# Tuning an antibody Fv against Fusobacterium ThiS

The starting design was an antibody Fv modelled against the sulfur carrier protein ThiS from Fusobacterium. All structures and binding outcomes here came from computation, and none was measured.

Target sequence: MKIILNGVEEEIEKEIILKEFIEKTSIEKNITLSGAVVLINDNLIKKDNWQDVTIKENDVVEVLVFVSGG

Starting design: VH: QVQLQQSGPRLVRPSQTLSLTCAISGDSVTKPFARWSWIRQSPSRGLEWLGRTSLNKNPANYYAVSVKSRITVNPDTSRNQFTLQLNSVTPEDTALYYCARGGTEQEGRHAFDYWGQGTLVTVSS VL: QSALTQPASVSGSPGQSITISCTGTSSNIGRSNFISWYQQHPDKAPKVLLYDVSKRPSGVSSRFSGSKSGNTASLTISGLQAEDQADYHCSSFTEDLTYVFGGGTKLTVL

In silico complex, binder last:
Amino acid sequence: MKIILNGVEEEIEKEIILKEFIEKTSIEKNITLSGAVVLINDNLIKKDNWQDVTIKENDVVEVLVFVSGG
Amino acid sequence: QVQLQQSGPRLVRPSQTLSLTCAISGDSVTKPFARWSWIRQSPSRGLEWLGRTSLNKNPANYYAVSVKSRITVNPDTSRNQFTLQLNSVTPEDTALYYCARGGTEQEGRHAFDYWGQGTLVTVSS
Amino acid sequence: QSALTQPASVSGSPGQSITISCTGTSSNIGRSNFISWYQQHPDKAPKVLLYDVSKRPSGVSSRFSGSKSGNTASLTISGLQAEDQADYHCSSFTEDLTYVFGGGTKLTVL
């Protein structure tokens, strides 16, 4: 099934829990989870809710990394 | 080649609604990862981002705080364009208005890579 | 007025390097990885020079480079040329999912 991740079409085997997806993507793309902000279809998903959300076919996923500077 | 063509009035009276249109060629207003913005420029404030399109129902994060009570930005899929409506204008809304594409492919998604030609709008009685 | 502070003007001679600063807060510069720079010639729309702090779009000269330290982002132009004379604007996409701009810097090449 297809999704869009940060503007690029990606293939995933099946629906996947957002937290699991971000952990796999973090390894593949060297993304720090502590600084990440995630939007699915332009909706912000707070980190505490990543275990409660499933990525589905044709979802538009945006992973934004902000630095913990403060 | 992506091109943005603006249209709309150049003079608007105080308290009226400013309405501008940005027509898109070489791309689609419904492109899932693109975000279509309005930005204005004045000598006193420089460049100021106003807002962008969204495909979801909750637009609160899509408008600058300074204008969010007065602004609407809508896509028009049938004409491949998007619009700005800014209500209750004052002379402080006098500016050069641009439309721009942001949120493009994997690189530069939060930069504005294509801009319209600009529309100078004067708010005056 | 502007959320980000830039010098109003800078100047340099052909062949020199100059740096334009863009200072904000931790929330709009320090924590942001999404800092962009735009060049604007008179009567023209802005053109993106840099995005994501230091990355150049295809077709932008390697004479343009960017960096960030603390709450200040910097644009450096090396090997100044006459066509570099323009206005330069910084921008940041912030954790609030909004964009802010600097007040702009006029670069004069003498």
């Amino acid at each position: 099934m297809k999704i869009i991740l940060n503007g690029v079409e990606e293939e995933i085997e099946k629906e996947i829990i957002l937290k699991e997806f971000i952990e796999k993507t973090s390894i593949e793309k060297n993304i720090t989870l502590s600084g990440a902000v995630v939007l699915i279809n332009d909706n912000l998903i707070k980190k505490d809710n990543w275990q409660d959300v499933t990525i589905k076919e044709n979802d538009v996923v945006e992973v934004l990394v902000f630095v913990s500077g403060g | 080649q992506v091109q943005l063509q603006q249209s709309g009035p150049r003079l608007v009276r105080p308290s009226q609604t400013l309405s501008l249109t940005c027509a898109i060629s070489g791309d689609s207003v419904t492109k899932p990862f693109a975000r279509w913005s309005w930005i204005r420029q004045s000598p006193s404030r420089g460049l100021e981002w106003l807002g962008r399109t969204s495909l979801n129902k909750n637009p609160a994060n899509y408008y600058a705080v300074s204008v969010k009570s007065r602004i609407t930005v809508n896509p028009d899929t049938s004409r491949n364009q998007f619009t700005l409506q800014l209500n209750s204008v004052t002379p402080e809304d006098t500016a050069l208005y641009y439309c721009a594409r942001g949120g493009t492919e994997q690189e530069g998604r939060h930069a504005f890579d294509y801009w319209g030609q600009g529309t100078l709008v004067t708010v005056s009685s | 007025q502007s959320a980000l502070t830039q010098p109003a003007s800078v100047s340099g001679s052909p062949g020199q390097s100059i740096t334009i600063s863009c200072t904000g807060t931790s929330s709009n510069i320090g924590r942001s990885n999404f800092i962009s720079w735009y060049q604007q010639h008179p009567d023209k729309a802005p053109k993106v020079l840099l995005y994501d702090v230091s990355k150049r779009p295809s077709g932008v000269s390697s004479r343009f480079s960017g960096s960030k330290s603390g709450n200040t982002a910097s644009l450096t132009i090396s090997g100044l040329q006459a066509e570099d004379q323009a206005d330069y604007h910084c921008s940041s996409f912030t954790e609030d999912l909004t964009y802010v701009f600097g007040g702009g810097t006029k670069l004069t090449v003498l």

Numbering is sequential along each chain, and binder residues are marked VH or VL.

VH faced an acidic patch, where its Arg35, Arg52 and Arg109 made salt bridges with target Asp42, Glu62 or both. VL covered a more hydrophobic stretch near the C-terminus, resting against target Leu64 and Phe66 and hydrogen bonding to the backbone of target Val65 and Val67.

## 1. VH p.Arg109Tyr and VL p.Arg31Tyr

Combining VH p.Arg109Tyr with VL p.Arg31Tyr made the modelled interaction far weaker than at the start. VH Arg109, in CDR-H3, had bonded to target Asn6 and paired with target Glu62. VL Arg31, in CDR-L1, had lain along target Val67 and Ser68. The mutant could not be placed reliably, so its contacts were unknown and neither mutation could be blamed alone.

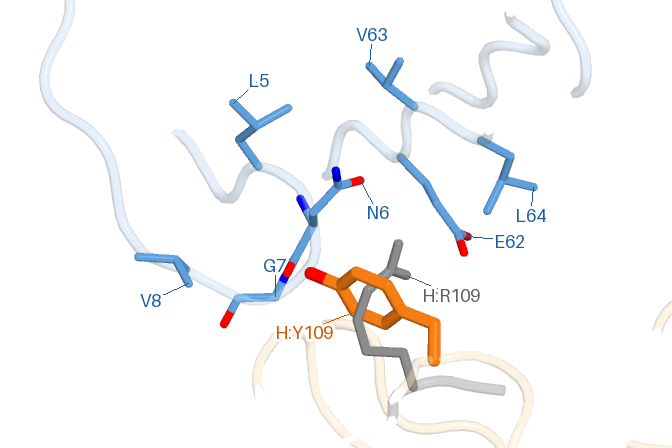
VH p.Arg109Tyr, with the old side chain in gray, the new one in orange and target residues, including Asn6 and Glu62, in blue. Each close-up shows one of several predicted models, with close polar atoms joined by dashes; a bond that most other predictions lack is treated as absent in the text.

## 2. VL p.Arg31Phe

On its own, VL p.Arg31Phe was far inferior to the starting design by the score. Phenylalanine could in principle keep arginine's backbone hydrogen bond to target Val67, so losing the flexible, charged side chain may have mattered. Without a trustworthy pose, the cause remained uncertain.

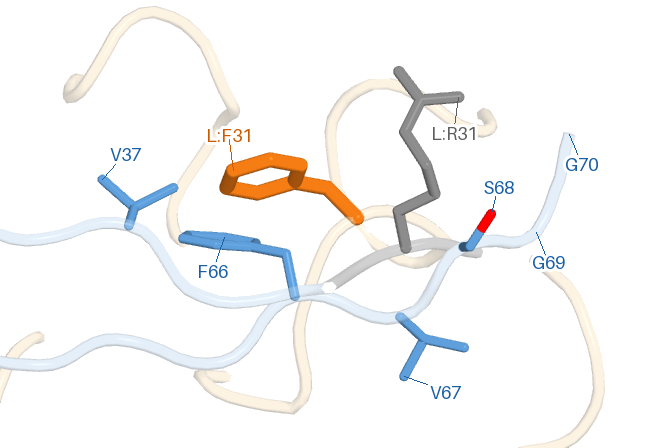
VL p.Arg31Phe beside target Phe66, Val67 and Ser68.

## 3. VL p.Phe34Tyr

With VL p.Phe34Tyr, the modelled interaction got stronger, and this mutant became the current lead. The CDR-L1 ring still sat against target Leu64 and Phe66, and the residue gained a hydrogen bond to the backbone of target Val65. Tyrosine's hydroxyl probably helped by adding a polar anchor without sacrificing hydrophobic contact.

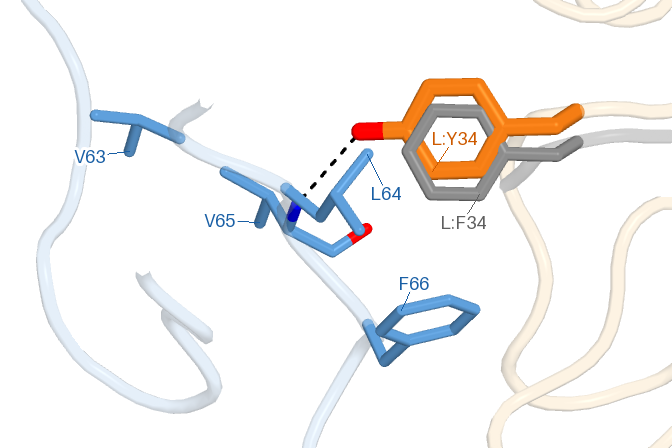
VL p.Phe34Tyr with target Leu64, Val65 and Phe66.

## 4. VH p.Asn58Glu and p.Gln106Lys

The pair VH p.Asn58Glu and p.Gln106Lys was superior to the current lead by the score, and both were carried forward. In CDR-H2, VH Glu58 reached target Asn41, whereas the shorter asparagine had no steady partner. VH position 106 made no lasting contact on either side of this comparison. Elsewhere, VH Phe33 shifted from target Ile4 toward Val60 and Glu62. The gain could not be assigned to either mutation.

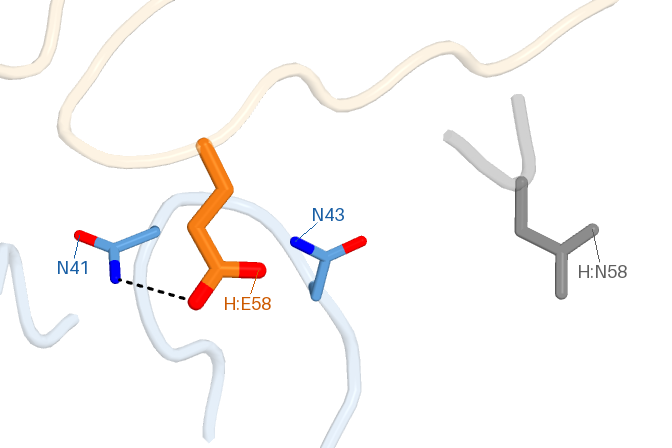
VH p.Asn58Glu near target Asn41 and Asn43.

## 5. VH p.Lys57Tyr and p.Glu58Tyr

Introducing VH p.Lys57Tyr and p.Glu58Tyr weakened the modelled interaction. VH Lys57 had formed a salt bridge with target Asp59 and a hydrogen bond to the backbone of target Glu57, while VH Glu58 had touched target Asn41. Neither tyrosine found a stable contact, suggesting that these polar target loops suited flexible, charged side chains better than rings.

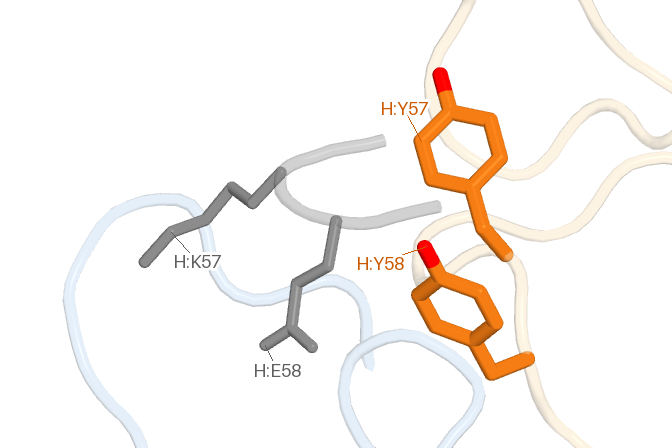
Close-up of VH p.Lys57Tyr and p.Glu58Tyr.

## 6. VL p.Tyr34Asn

By the score, VL p.Tyr34Asn was inferior to the current lead. Asparagine only grazed target Leu64 and Phe66, and the bond to the target Val65 backbone disappeared. Although it can donate hydrogen bonds, it presumably lacked the ring's reach and surface.

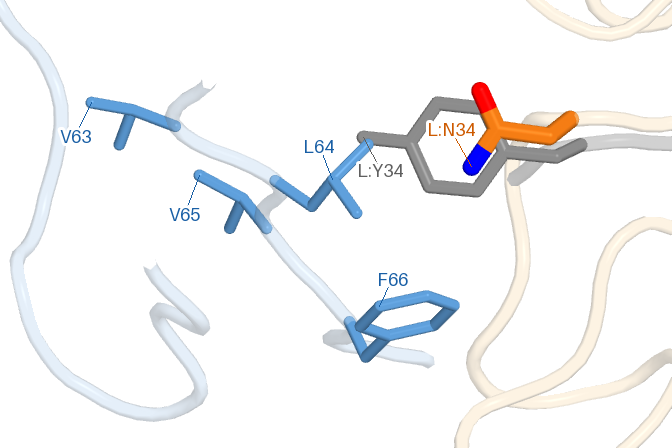
VL p.Tyr34Asn alongside target Val63 through Phe66.

## 7. VL p.Asn33Asp and p.Tyr34Arg

The modelled interaction got weaker with VL p.Asn33Asp and p.Tyr34Arg. Both original residues had hydrogen bonded to the backbone of target Val65. Their replacements made only glancing contact, aspartate with target Ser68 and arginine with target Leu64. Aspartate lacks asparagine's side-chain donor and arginine is a poor match for a hydrophobic patch, so either could have contributed.

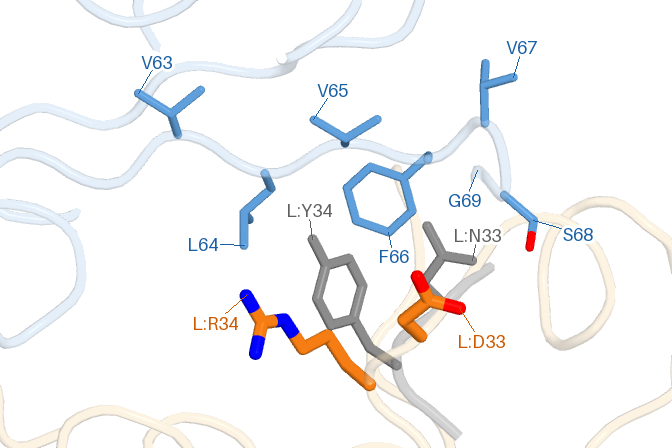
VL p.Asn33Asp and p.Tyr34Arg with target Leu64 through Ser68.

## 8. VL p.Ser32Phe and p.Glu95Ile

Together, VL p.Ser32Phe and p.Glu95Ile left the score about level and were not kept. VL Phe32 spread over target Leu64, Val65 and Phe66, where serine had met only Phe66. VL Ile95, in CDR-L3, retained the contact with target Phe66. However, VL Tyr34 lost its hold on target Val65 and Phe66, so the new contacts may simply have replaced existing ones.

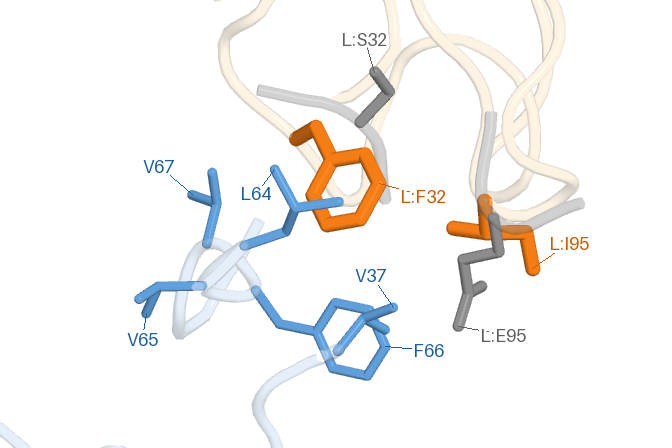
VL p.Ser32Phe and p.Glu95Ile around target Leu64, Val65 and Phe66.

## 9. VL p.Asn33Tyr

After VL p.Asn33Tyr, the modelled interaction was essentially unchanged, and the current lead stood. The hydrogen bond to the target Val65 backbone gave way to packing against target Val67, apparently an even trade.

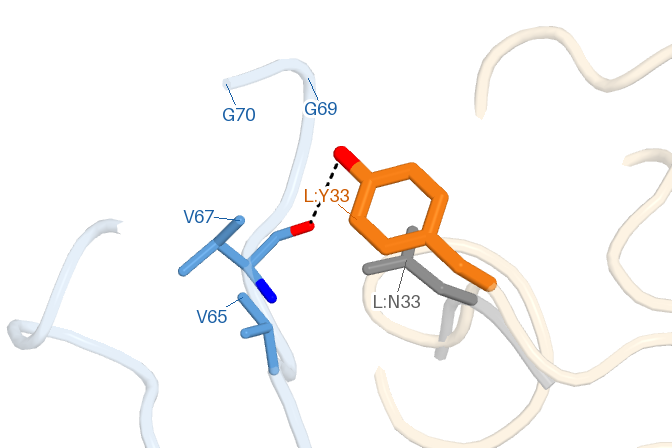
VL p.Asn33Tyr next to target Val65 and Val67.

## 10. VL p.Leu97Val

VL p.Leu97Val roughly tied with the current lead by the score and was not adopted. This CDR-L3 residue kept its contact with target Leu39 and added target Leu44. Either aliphatic side chain seemed adequate for this hydrophobic spot.

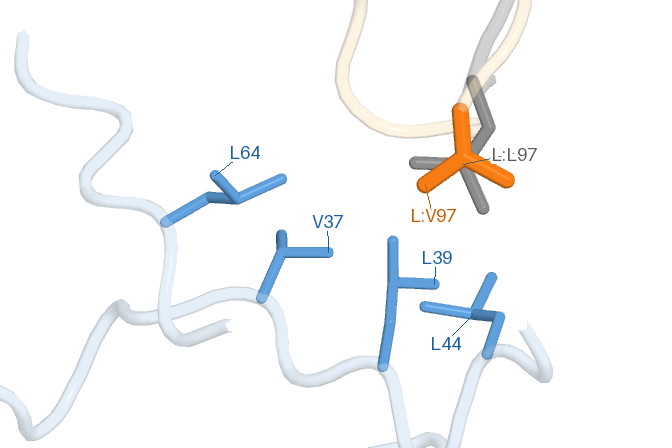
VL p.Leu97Val near target Leu39 and Leu44.

## 11. VH p.Arg109His and VL p.Arg31Tyr

Pairing VH p.Arg109His with VL p.Arg31Tyr made little difference to the modelled interaction, and neither was retained. Histidine still touched target Asn6 but lost the hydrogen bond to it and the salt bridge to target Glu62. VL Tyr31 kept only the backbone bond to target Val67. The contacts did not explain this tolerance, though the contrast with mutants 1 and 2 suggested that the intervening mutations mattered.

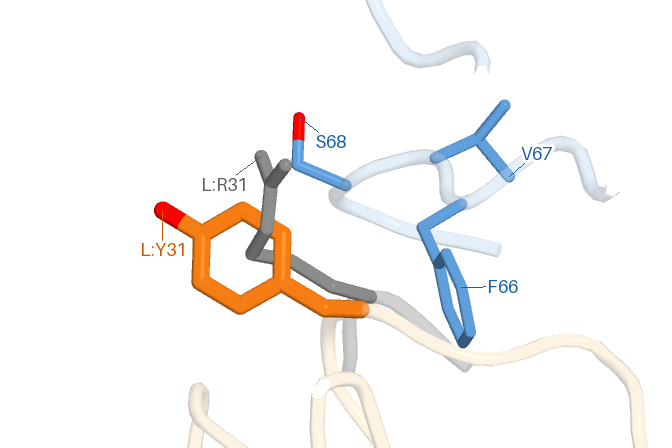
VL p.Arg31Tyr with target Phe66, Val67 and Ser68.

## 12. VH p.Arg35Gln and p.Glu105Gly

The mutant carrying VH p.Arg35Gln and p.Glu105Gly was superior by the score and became the current lead. VH Arg35, in CDR-H1, had paired with target Glu62, and VH Glu105, in CDR-H3, had brushed target Gly7. Neither replacement engaged the target steadily.

Meanwhile, VH Arg109 left target Asn6 and bridged target Asp42 as well as Glu62, and VH His110 settled against target Glu62. Less crowding among arginines, or one less negative charge near an acidic surface, could have helped, but the mutations were not tested separately.

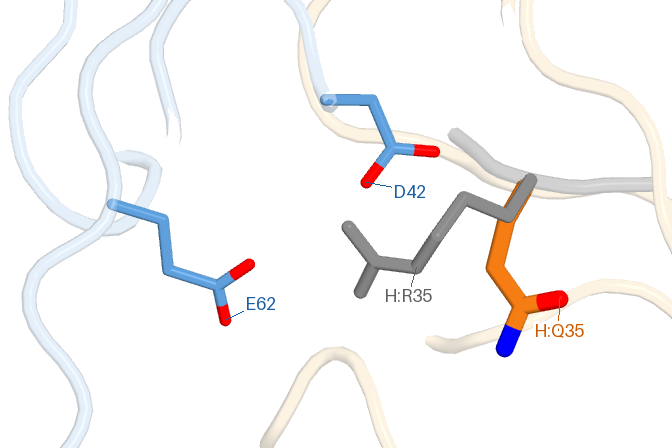
VH p.Arg35Gln with target Asp42 and Glu62.

## 13. VH p.Phe33Leu and p.Glu58Arg

A weaker modelled interaction followed from VH p.Phe33Leu and p.Glu58Arg. In CDR-H1, leucine kept target Gly7 and Val60 and gained Ile4, but lost the ring's contacts with target Asn6 and Glu62. VH Arg58 touched target Asn43 without glutamate's hydrogen bond to it or its contact with target Asn41. Either loss might have accounted for the decline.

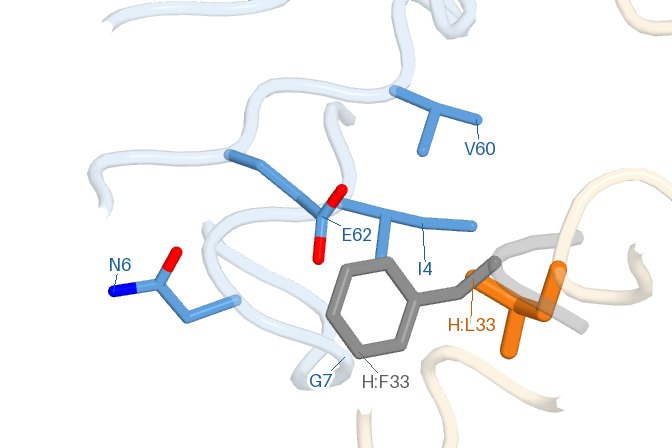
VH p.Phe33Leu among target Ile4, Asn6, Gly7, Val60 and Glu62.

## 14. VH p.Pro59Ala and VL p.Tyr34Arg

VH p.Pro59Ala plus VL p.Tyr34Arg proved far inferior by the score. VL Arg34 scarcely reached target Leu64 and lost target Val65 and Phe66, as in mutant 7. VH Ala59 met target Asp42, whereas proline had skimmed target Asn43, and VH Ser54 lost its hydrogen bond to target Asp42. Removing proline may have loosened CDR-H2, compounding the loss of the ring.

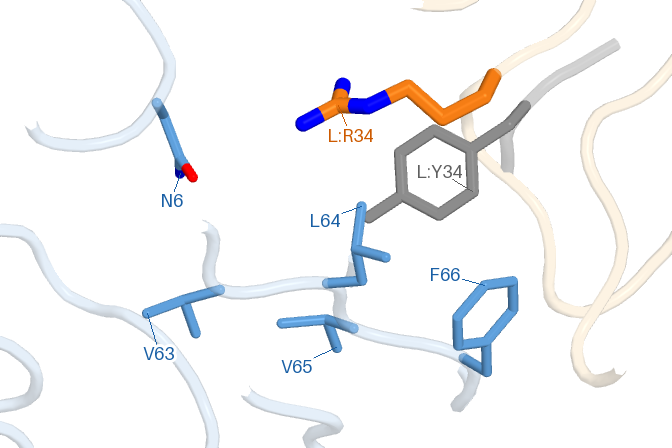
VL p.Tyr34Arg beside target Leu64, Val65 and Phe66.

## 15. VH p.Arg109Phe

VH p.Arg109Phe made the modelled interaction weaker. The salt bridges to target Asp42 and Glu62 vanished, and phenylalanine found no steady partner. A new hydrogen bond from VH Gln35 to target Asp42 apparently could not compensate for losing the positive charge between two carboxylates.

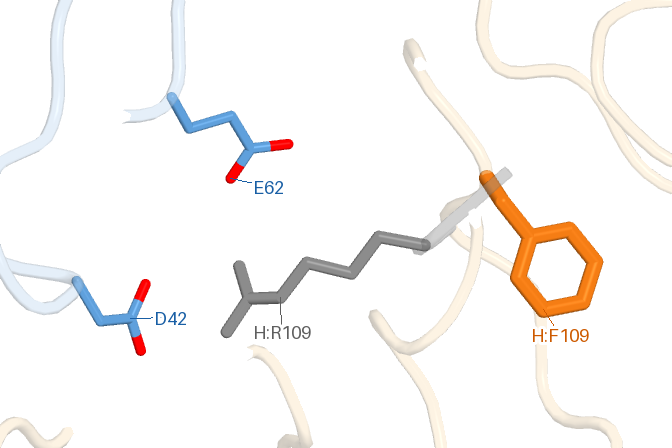
VH p.Arg109Phe with target Asp42 and Glu62.

## The best design and what the target favors

Mutant 12 ranked highest and was far superior to the start by the score, with a confidently predicted interface. It carried VL p.Phe34Tyr together with VH p.Arg35Gln, p.Asn58Glu, p.Glu105Gly and p.Gln106Lys.

Final design: VH: QVQLQQSGPRLVRPSQTLSLTCAISGDSVTKPFAQWSWIRQSPSRGLEWLGRTSLNKEPANYYAVSVKSRITVNPDTSRNQFTLQLNSVTPEDTALYYCARGGTGKEGRHAFDYWGQGTLVTVSS VL: QSALTQPASVSGSPGQSITISCTGTSSNIGRSNYISWYQQHPDKAPKVLLYDVSKRPSGVSSRFSGSKSGNTASLTISGLQAEDQADYHCSSFTEDLTYVFGGGTKLTVL

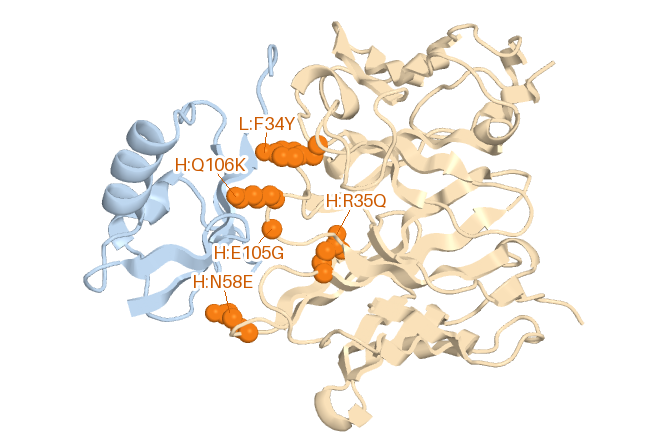
The whole final complex, with the target in pale blue, the binder in pale orange and side chains that differ from the start as orange spheres.

On the hydrophobic stretch, the predictions favored tyrosine at VL 34, covering target Leu64 and Phe66 while bonding to the backbone between them. At target Asp42 and Glu62, they favored arginine at VH 109, supported by VH Arg52, Ser54 and His110, while VH Arg35 was dispensable. Paired mutations pointed less firmly to an aromatic ring at VH 33, lysine at VH 57 opposite target Asp59, and glutamate at VH 58 beside target Asn41 and Asn43.

The modelling argued against short polar or charged residues at VL 34, and against replacing the charges at VH 57, 58 and 109 with phenylalanine or tyrosine. Rings at VL 31 were risky, depending on context, and the hydrophobic substitutions at VL 32, 33, 95 and 97 brought no predicted gain.